Student: The target is a bacterial transcriptional repressor: MRKTKQRQVVLDIVRSTDAHPTADWVYEQARKVIPNISLGTVYRLLGRLQEEGLVVQLEAGSRKSRFDGQPGPHQHIVCERCGRIADVPDVVDRAATERIEQLTGYRVSTHRVEWFGLCPKCQE

The starting nanobody, numbered sequentially along its chain: QVQLQESGGGLVQAGGSLRLSCVASGRDSSTYNMVWFRQAPGKERKFVAAIIYGSIYYAESVKGRFTISRDNAKNTVHLQMNSLKPEDTAVYYCHSADSATGEEYWGKGTQVTVSS

Modelled complex:
Amino acid sequence: MRKTKQRQVVLDIVRSTDAHPTADWVYEQARKVIPNISLGTVYRLLGRLQEEGLVVQLEAGSRKSRFDGQPGPHQHIVCERCGRIADVPDVVDRAATERIEQLTGYRVSTHRVEWFGLCPKCQE
Amino acid sequence: QVQLQESGGGLVQAGGSLRLSCVASGRDSSTYNMVWFRQAPGKERKFVAAIIYGSIYYAESVKGRFTISRDNAKNTVHLQMNSLKPEDTAVYYCHSADSATGEEYWGKGTQVTVSS
Repeated sequence: MRKTKQRQVVLDIVRSTDAHPTADWVYEQARKVIPNISLGTVYRLLGRLQEEGLVVQLEAGSRKSRFDGQPGPHQHIVCERCGRIADVPDVVDRAATERIEQLTGYRVSTHRVEWFGLCPKCQE
Repeated sequence: QVQLQESGGGLVQAGGSLRLSCVASGRDSSTYNMVWFRQAPGKERKFVAAIIYGSIYYAESVKGRFTISRDNAKNTVHLQMNSLKPEDTAVYYCHSADSATGEEYWGKGTQVTVSS
């Protein structure tokens, strides 16, 4: 029962923000509600939520993993100045895939695209 | 940048009620969480109640007496405090994180004083 509360708190926190937080940030928010929760517990809970498809772990070129509580878009854009991550719909269409097959001779099974630029705030 | 403003504090006799409000304003002020803390003199801030995404959480000491709620069309969260006790005397703070950046914000606090 208490572990169910810990799991729900962690999930709610990741869902409450579009900032793609680190596990450390999630831990800091969770301990406000559950003061005795450990960082290790938060890591394990995030892992379980990822296995259940409720959270996605992001590989955005950072040493620290970032987490997305809104499964869906498979692409992201990273601000080169501040590190902010935003969601991007998959814009790679079949024609682009076919072009790669023509150029390389490979049969393409999947793709992963990372975008980099400046967020609106850093453009000011 | 989100700004938080508490209101509704005051002096009340034990057994009485108060209703606190926390209004979030500012650029991109949509927030999915609001957390109430309180700080008694000489003590650390302690968790009271929270709405996080779609769930409500209470500290054990206030369950059954306090009710947290959100105004649907406004960035406002309320804390209805019933059956108040002298030990509820504290400065009450609301806290949130910007939904887009994760940056954390605190209100200035509102004093609640419960006399015996």

Tutor: All structures and binding effects here are predictions from modelled interfaces, not measurements.

Student: What is the net effect on binding of swapping the binder's Y to W at position 32, Y to D at 53 and G to N at 102?

Tutor: A large predicted loss, so the starting design remains the reference, our best so far. There, Y32 in CDR1 rests against target S16, Y53 in CDR2 against target D12, R15 and S16, and the backbone of G102 in CDR3 hydrogen-bonds to target W25. The variant has no reliable pose, though a negative charge beside target D12 is a plausible problem.

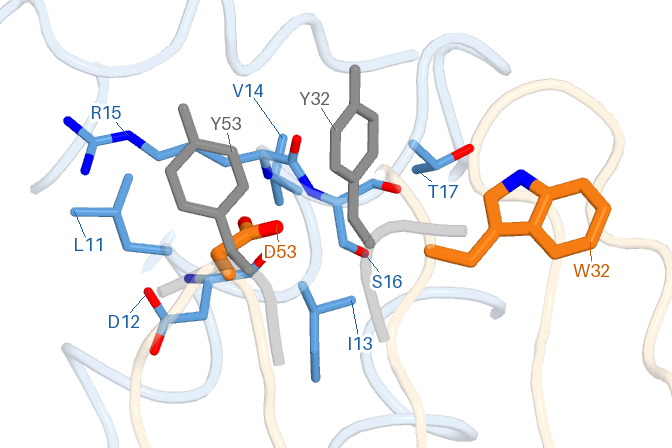
Y to D at 53 and Y to W at 32, overlaid on the earlier pose near target D12, R15 and S16, with old side chains gray, new ones orange and target residues blue. Here and below, any dashes link polar atoms that lie close in one sampled model; the text goes by what most predictions agree on, which may be fewer bonds.

Student: Briefly: I to P at position 52 with S to N at 99, and binding?

Tutor: Predicted to impair it severely, with no dependable pose. The reference's I52 in CDR2 packs against target D12 and I13, while S99 in CDR3 makes backbone hydrogen bonds to target T17 and D18. Proline might distort CDR2, but the two swaps cannot be separated.

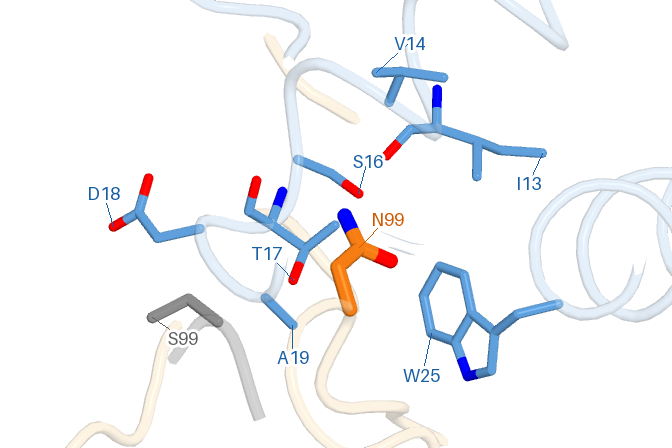
S to N at 99, overlaid on the earlier pose near target T17, D18 and W25.

Student: Can you tell me whether G to L at position 54, D to S at 98 and S to A at 99 improve or worsen binding?

Tutor: They improve predicted binding, and this variant becomes the reference. Binder D98 only grazed target T17, whereas S98 hydrogen-bonds through its backbone to target W25. A99 trades the old backbone bonds for packing against target T17 and W25, suggesting that a small nonpolar group suits this spot. Position 54 in CDR2 has no lasting contact either way, and binder Y57 gains a hydrogen bond to target Q8's backbone. No single swap can claim the gain.

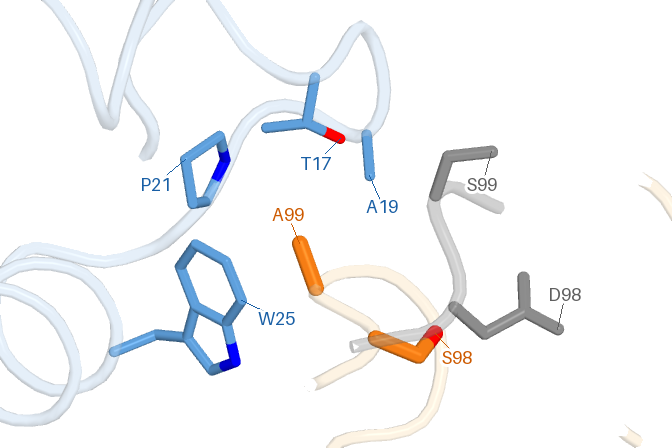
S to A at 99 and D to S at 98 near target T17, P21 and W25, with the old binder overlaid on the new pose.

Student: What is the net effect of Y to H at position 57, A to E at 97 and G to M at 102?

Tutor: A large computed loss. Y57 in CDR2 packed against target V9 and V33 and hydrogen-bonded to Q8, V9 and D12; histidine keeps only V33. In CDR3, the once marginal positions 97 and 102 now pack against target W25, and E97 bonds to target Q29 and forms a salt bridge with K32. However, binder E104 loses its own bridge to K32. The additions apparently fail to repay the losses.

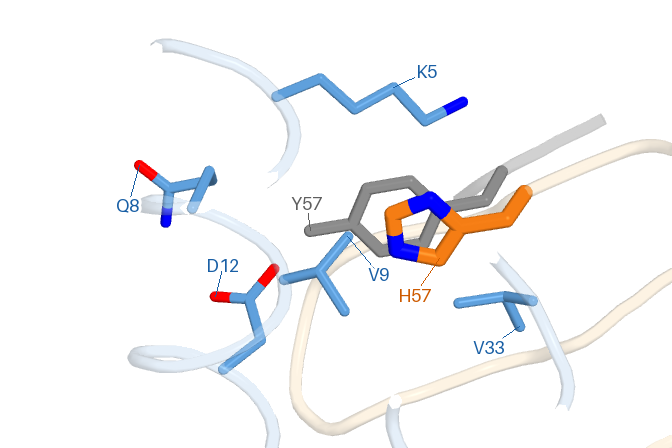
Y to H at 57, with target Q8, V9, D12 and V33.

Student: Briefly: A to S at position 50, Y to Q at 53 and S to H at 98?

Tutor: Expected to impair binding badly, with no trustworthy pose. In the reference, A50 in CDR2 just brushes target V33, Y53 lies along the target helix, and S98 bonds to target W25. Glutamine lacks tyrosine's broad ring, which may matter, but any of the three could be responsible.

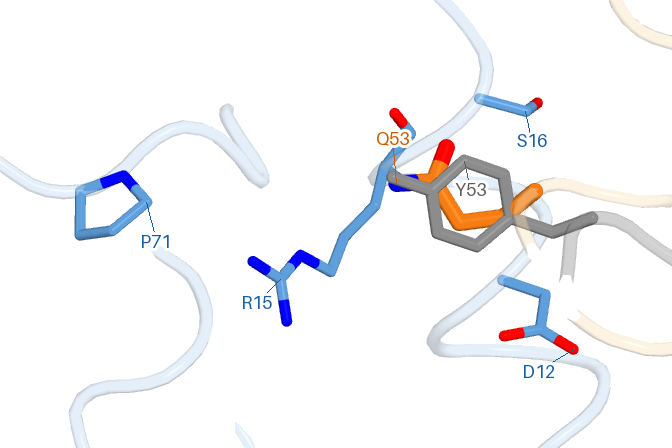
Y to Q at 53, with target D12, R15 and S16.

Student: Do Y to I at position 57 and Y to F at 58 improve or worsen binding?

Tutor: They improve it in the prediction, and both enter the reference. I57 gives up tyrosine's hydrogen bonds but packs against target M1 as well as V9 and V33. These are all nonpolar, so a hydrophobic side chain plausibly suits them better than histidine did. Neighbouring position 58 goes from skimming target K5 to no stable contact. Binder I52 gains target V33, and S55 engages D12 more closely, while binder N33 loses a hydrogen bond to S16 and F47 loses contact with K32.

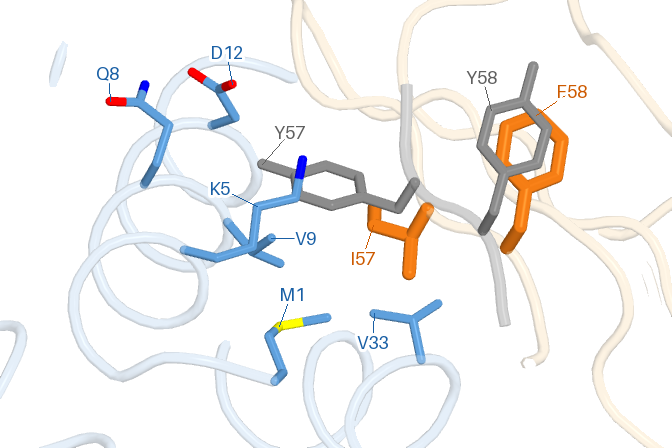
Y to I at 57 and Y to F at 58, with target M1, K5, V9 and V33.

Student: What is the net effect of I to V at position 52 with Y to V at 53?

Tutor: A large predicted loss, and the pose becomes uncertain. Binder I52 covers target D12, I13 and V33, with Y53 beside it on the helix. Both swaps shorten a side chain, perhaps leaving too little surface to pack.

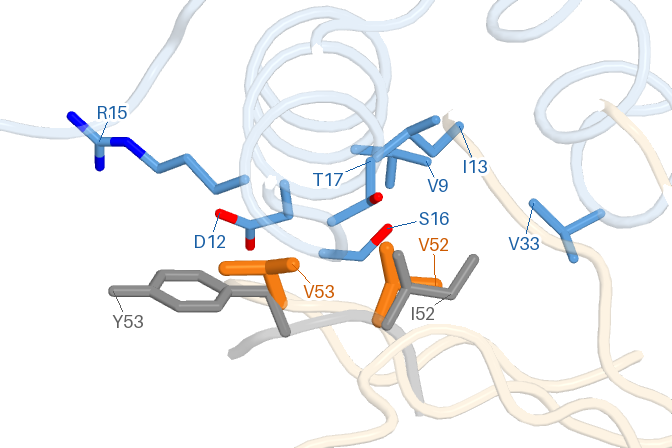
I to V at 52 and Y to V at 53, overlaid on the earlier pose near target D12, I13, R15 and V33.

Student: Briefly: Y to H at position 32 with S to I at 55?

Tutor: Modelled binding is greatly impaired, with no credible pose. The reference's Y32 touches target S16, and S55 in CDR2 hydrogen-bonds to target D12 through both backbone and side chain. Isoleucine has no hydroxyl to offer that carboxylate, which may contribute.

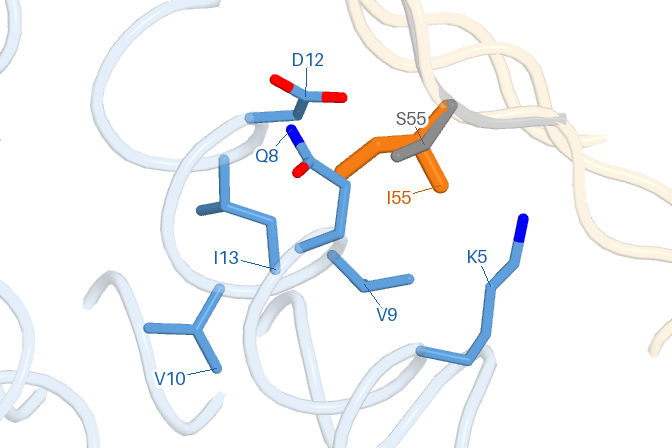
S to I at 55, overlaid on the earlier pose near target Q8, V9 and D12.

Student: Can you tell me whether I to D at position 52 with Y to S at 53 helps or hurts?

Tutor: It is predicted to hurt greatly, leaving no reliable pose. Aspartate would put a negative charge where binder I52 meets hydrophobic target I13 and V33, next to acidic D12. Serine would also forfeit most of binder Y53's packing surface.

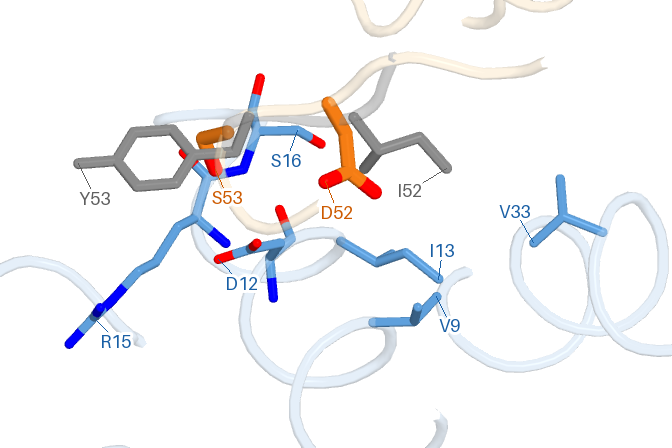
I to D at 52 and Y to S at 53, overlaid on the earlier pose near target D12, I13, R15 and V33.

Student: What is the net effect of I to L at position 52, Y to K at 53 and S to T at 98?

Tutor: A large expected loss, without a settled pose. Leucine and threonine are mild changes, though their shapes could disturb the packing on target I13 and the backbone bond to W25. Lysine might pair with target D12, but it removes the ring and brings positive charge near target R15.

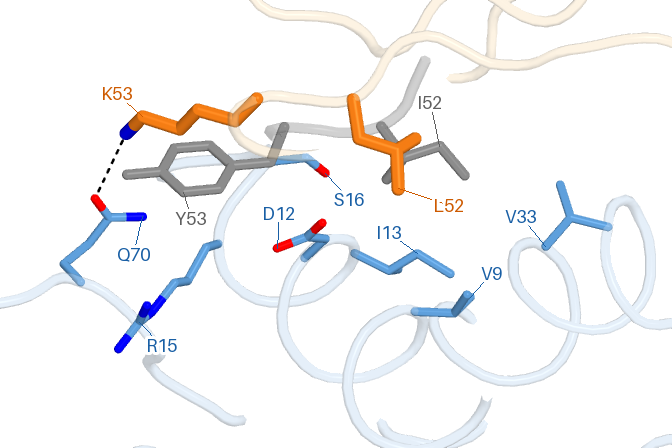
I to L at 52 and Y to K at 53, with target D12, I13, R15 and V33.

Student: Briefly: I to H at position 52 with S to T at 55?

Tutor: Predicted to impair binding sharply, and no pose is convincing. Histidine puts a polar ring where isoleucine met target I13 and V33. Threonine keeps a hydroxyl for target D12, but its extra methyl might crowd the site.

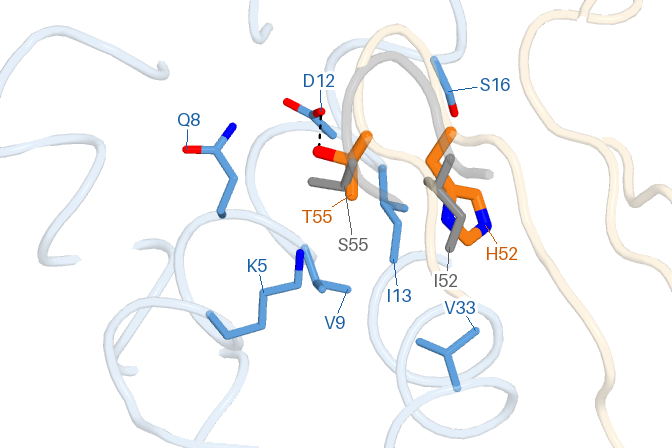
I to H at 52 and S to T at 55, with target D12, I13 and V33.

Student: Do Y to T at position 53 and A to Y at 99 improve or worsen binding?

Tutor: They worsen it greatly in the prediction, with no dependable pose. The reference's A99 nestles against target T17, P21 and W25, where tyrosine may be too bulky. Threonine also removes the ring beside target R15, so the cause is ambiguous.

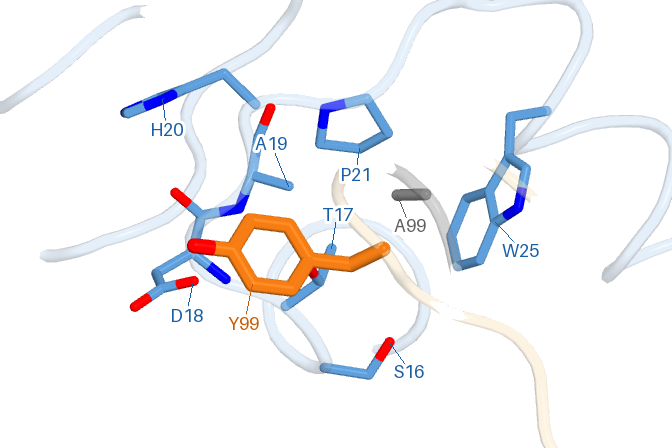
A to Y at 99, overlaid on the earlier pose near target T17, P21 and W25.

Student: What is the net effect of N to H at position 33, A to G at 97 and A to S at 99?

Tutor: A large computed loss. N33 in CDR1 scarcely reached the target, whereas H33 packs against target I13, S16 and Q29 and hydrogen-bonds to the latter two. G97 keeps only a faint touch on target W25, dropping those on Q29 and K32. S99 hydrogen-bonds to target T17 and still packs against P21 and W25. These contacts do not explain the loss.

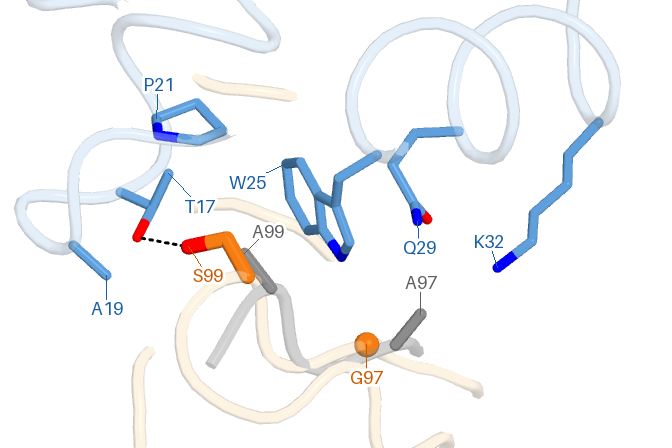
A to S at 99 and A to G at 97, with target T17, P21, W25 and Q29.

Student: Briefly: S to M at position 55 with S to L at 98?

Tutor: Expected to impair binding heavily, with the pose unresolved. These binder serines bond to target D12 and W25 respectively. Larger hydrophobic side chains could obstruct either close approach, and methionine cannot replace the hydroxyl's bond to D12.

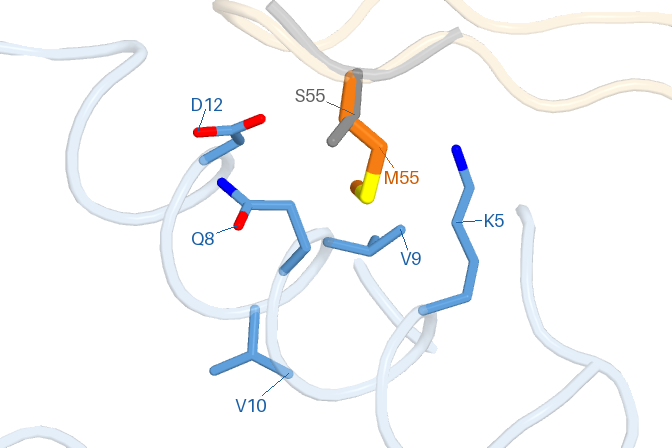
S to M at 55, overlaid on the earlier pose near target Q8, V9 and D12.

Student: Can you tell me whether N to L at position 33 with M to I at 34 improves or worsens binding?

Tutor: It improves predicted binding, giving a new reference. Where binder N33 only brushed target S16, W25 and Q29, L33 packs against them, plausibly filling a gap with nonpolar surface. Binder Y53 loses its contact with S16. Position 34, also in CDR1, makes no lasting target contact before or after, though it could contribute indirectly.

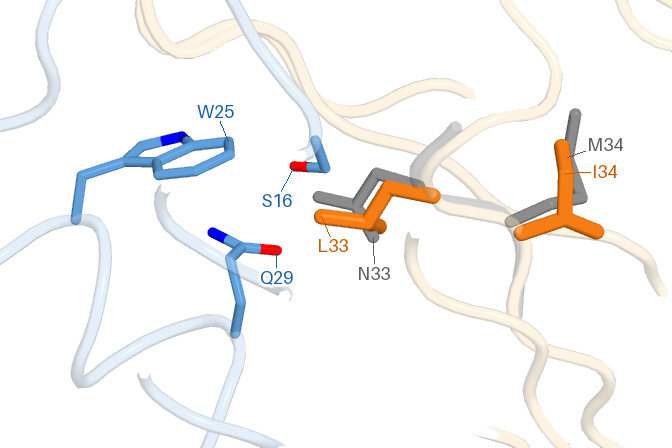
N to L at 33 and M to I at 34, with target S16, W25 and Q29.

Student: What is the net effect of Y to R at position 32 with I to V at 52?

Tutor: Essentially none is predicted, so the reference stays. Binder R32 keeps tyrosine's packing on target S16 and adds a hydrogen bond to its backbone and a salt bridge with D18. V52 retains target D12 and I13 but loses V33, and binder L33 loses W25. Gains and losses may cancel. Since V52 is tolerated here, its earlier pairing with V53 may have suffered mainly from losing Y53.

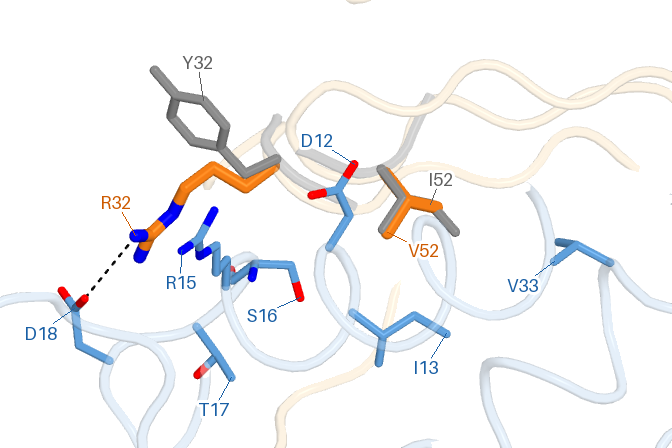
I to V at 52 and Y to R at 32, with target I13, S16, D18 and V33.

Student: Which design is best overall?

Tutor: The current reference, predicted to bind far better than the start, with a confidently modelled interface. It carries L33, I34, L54, I57, F58, S98 and A99: QVQLQESGGGLVQAGGSLRLSCVASGRDSSTYLIVWFRQAPGKERKFVAAIIYLSIIFAESVKGRFTISRDNAKNTVHLQMNSLKPEDTAVYYCHSASAATGEEYWGKGTQVTVSS

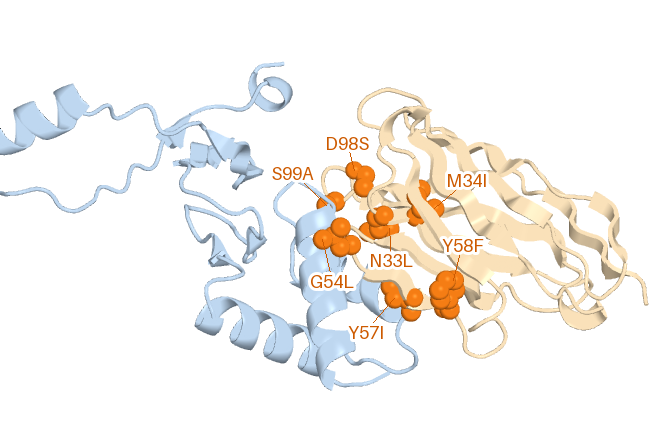
The final complex, with the target pale blue, the binder pale orange and side chains that differ from the start as orange spheres.

Student: What does this target want from a binder?

Tutor: The predictions favor hydrophobic packing with a few well-placed polar bonds. In CDR2, that means aliphatic side chains at 52 and 57 against target V9, I13 and V33, tyrosine at 53 against D12 and R15, and serine at 55 bonding to D12. Around target W25, they favor leucine at binder position 33 and small residues at 97 to 99. Binder F37, H95 and E104 hold target K32, while V35 and F47 cover V33. At binder position 32, tyrosine or arginine can rest on target S16.

They argue against replacing binder Y53, putting proline or polar residues at 52, enlarging 55, or adding bulk at 98 and 99. Those swaps always came with others, so each warning is an inference. Extra hydrogen bonds and salt bridges do not by themselves ensure better predicted binding.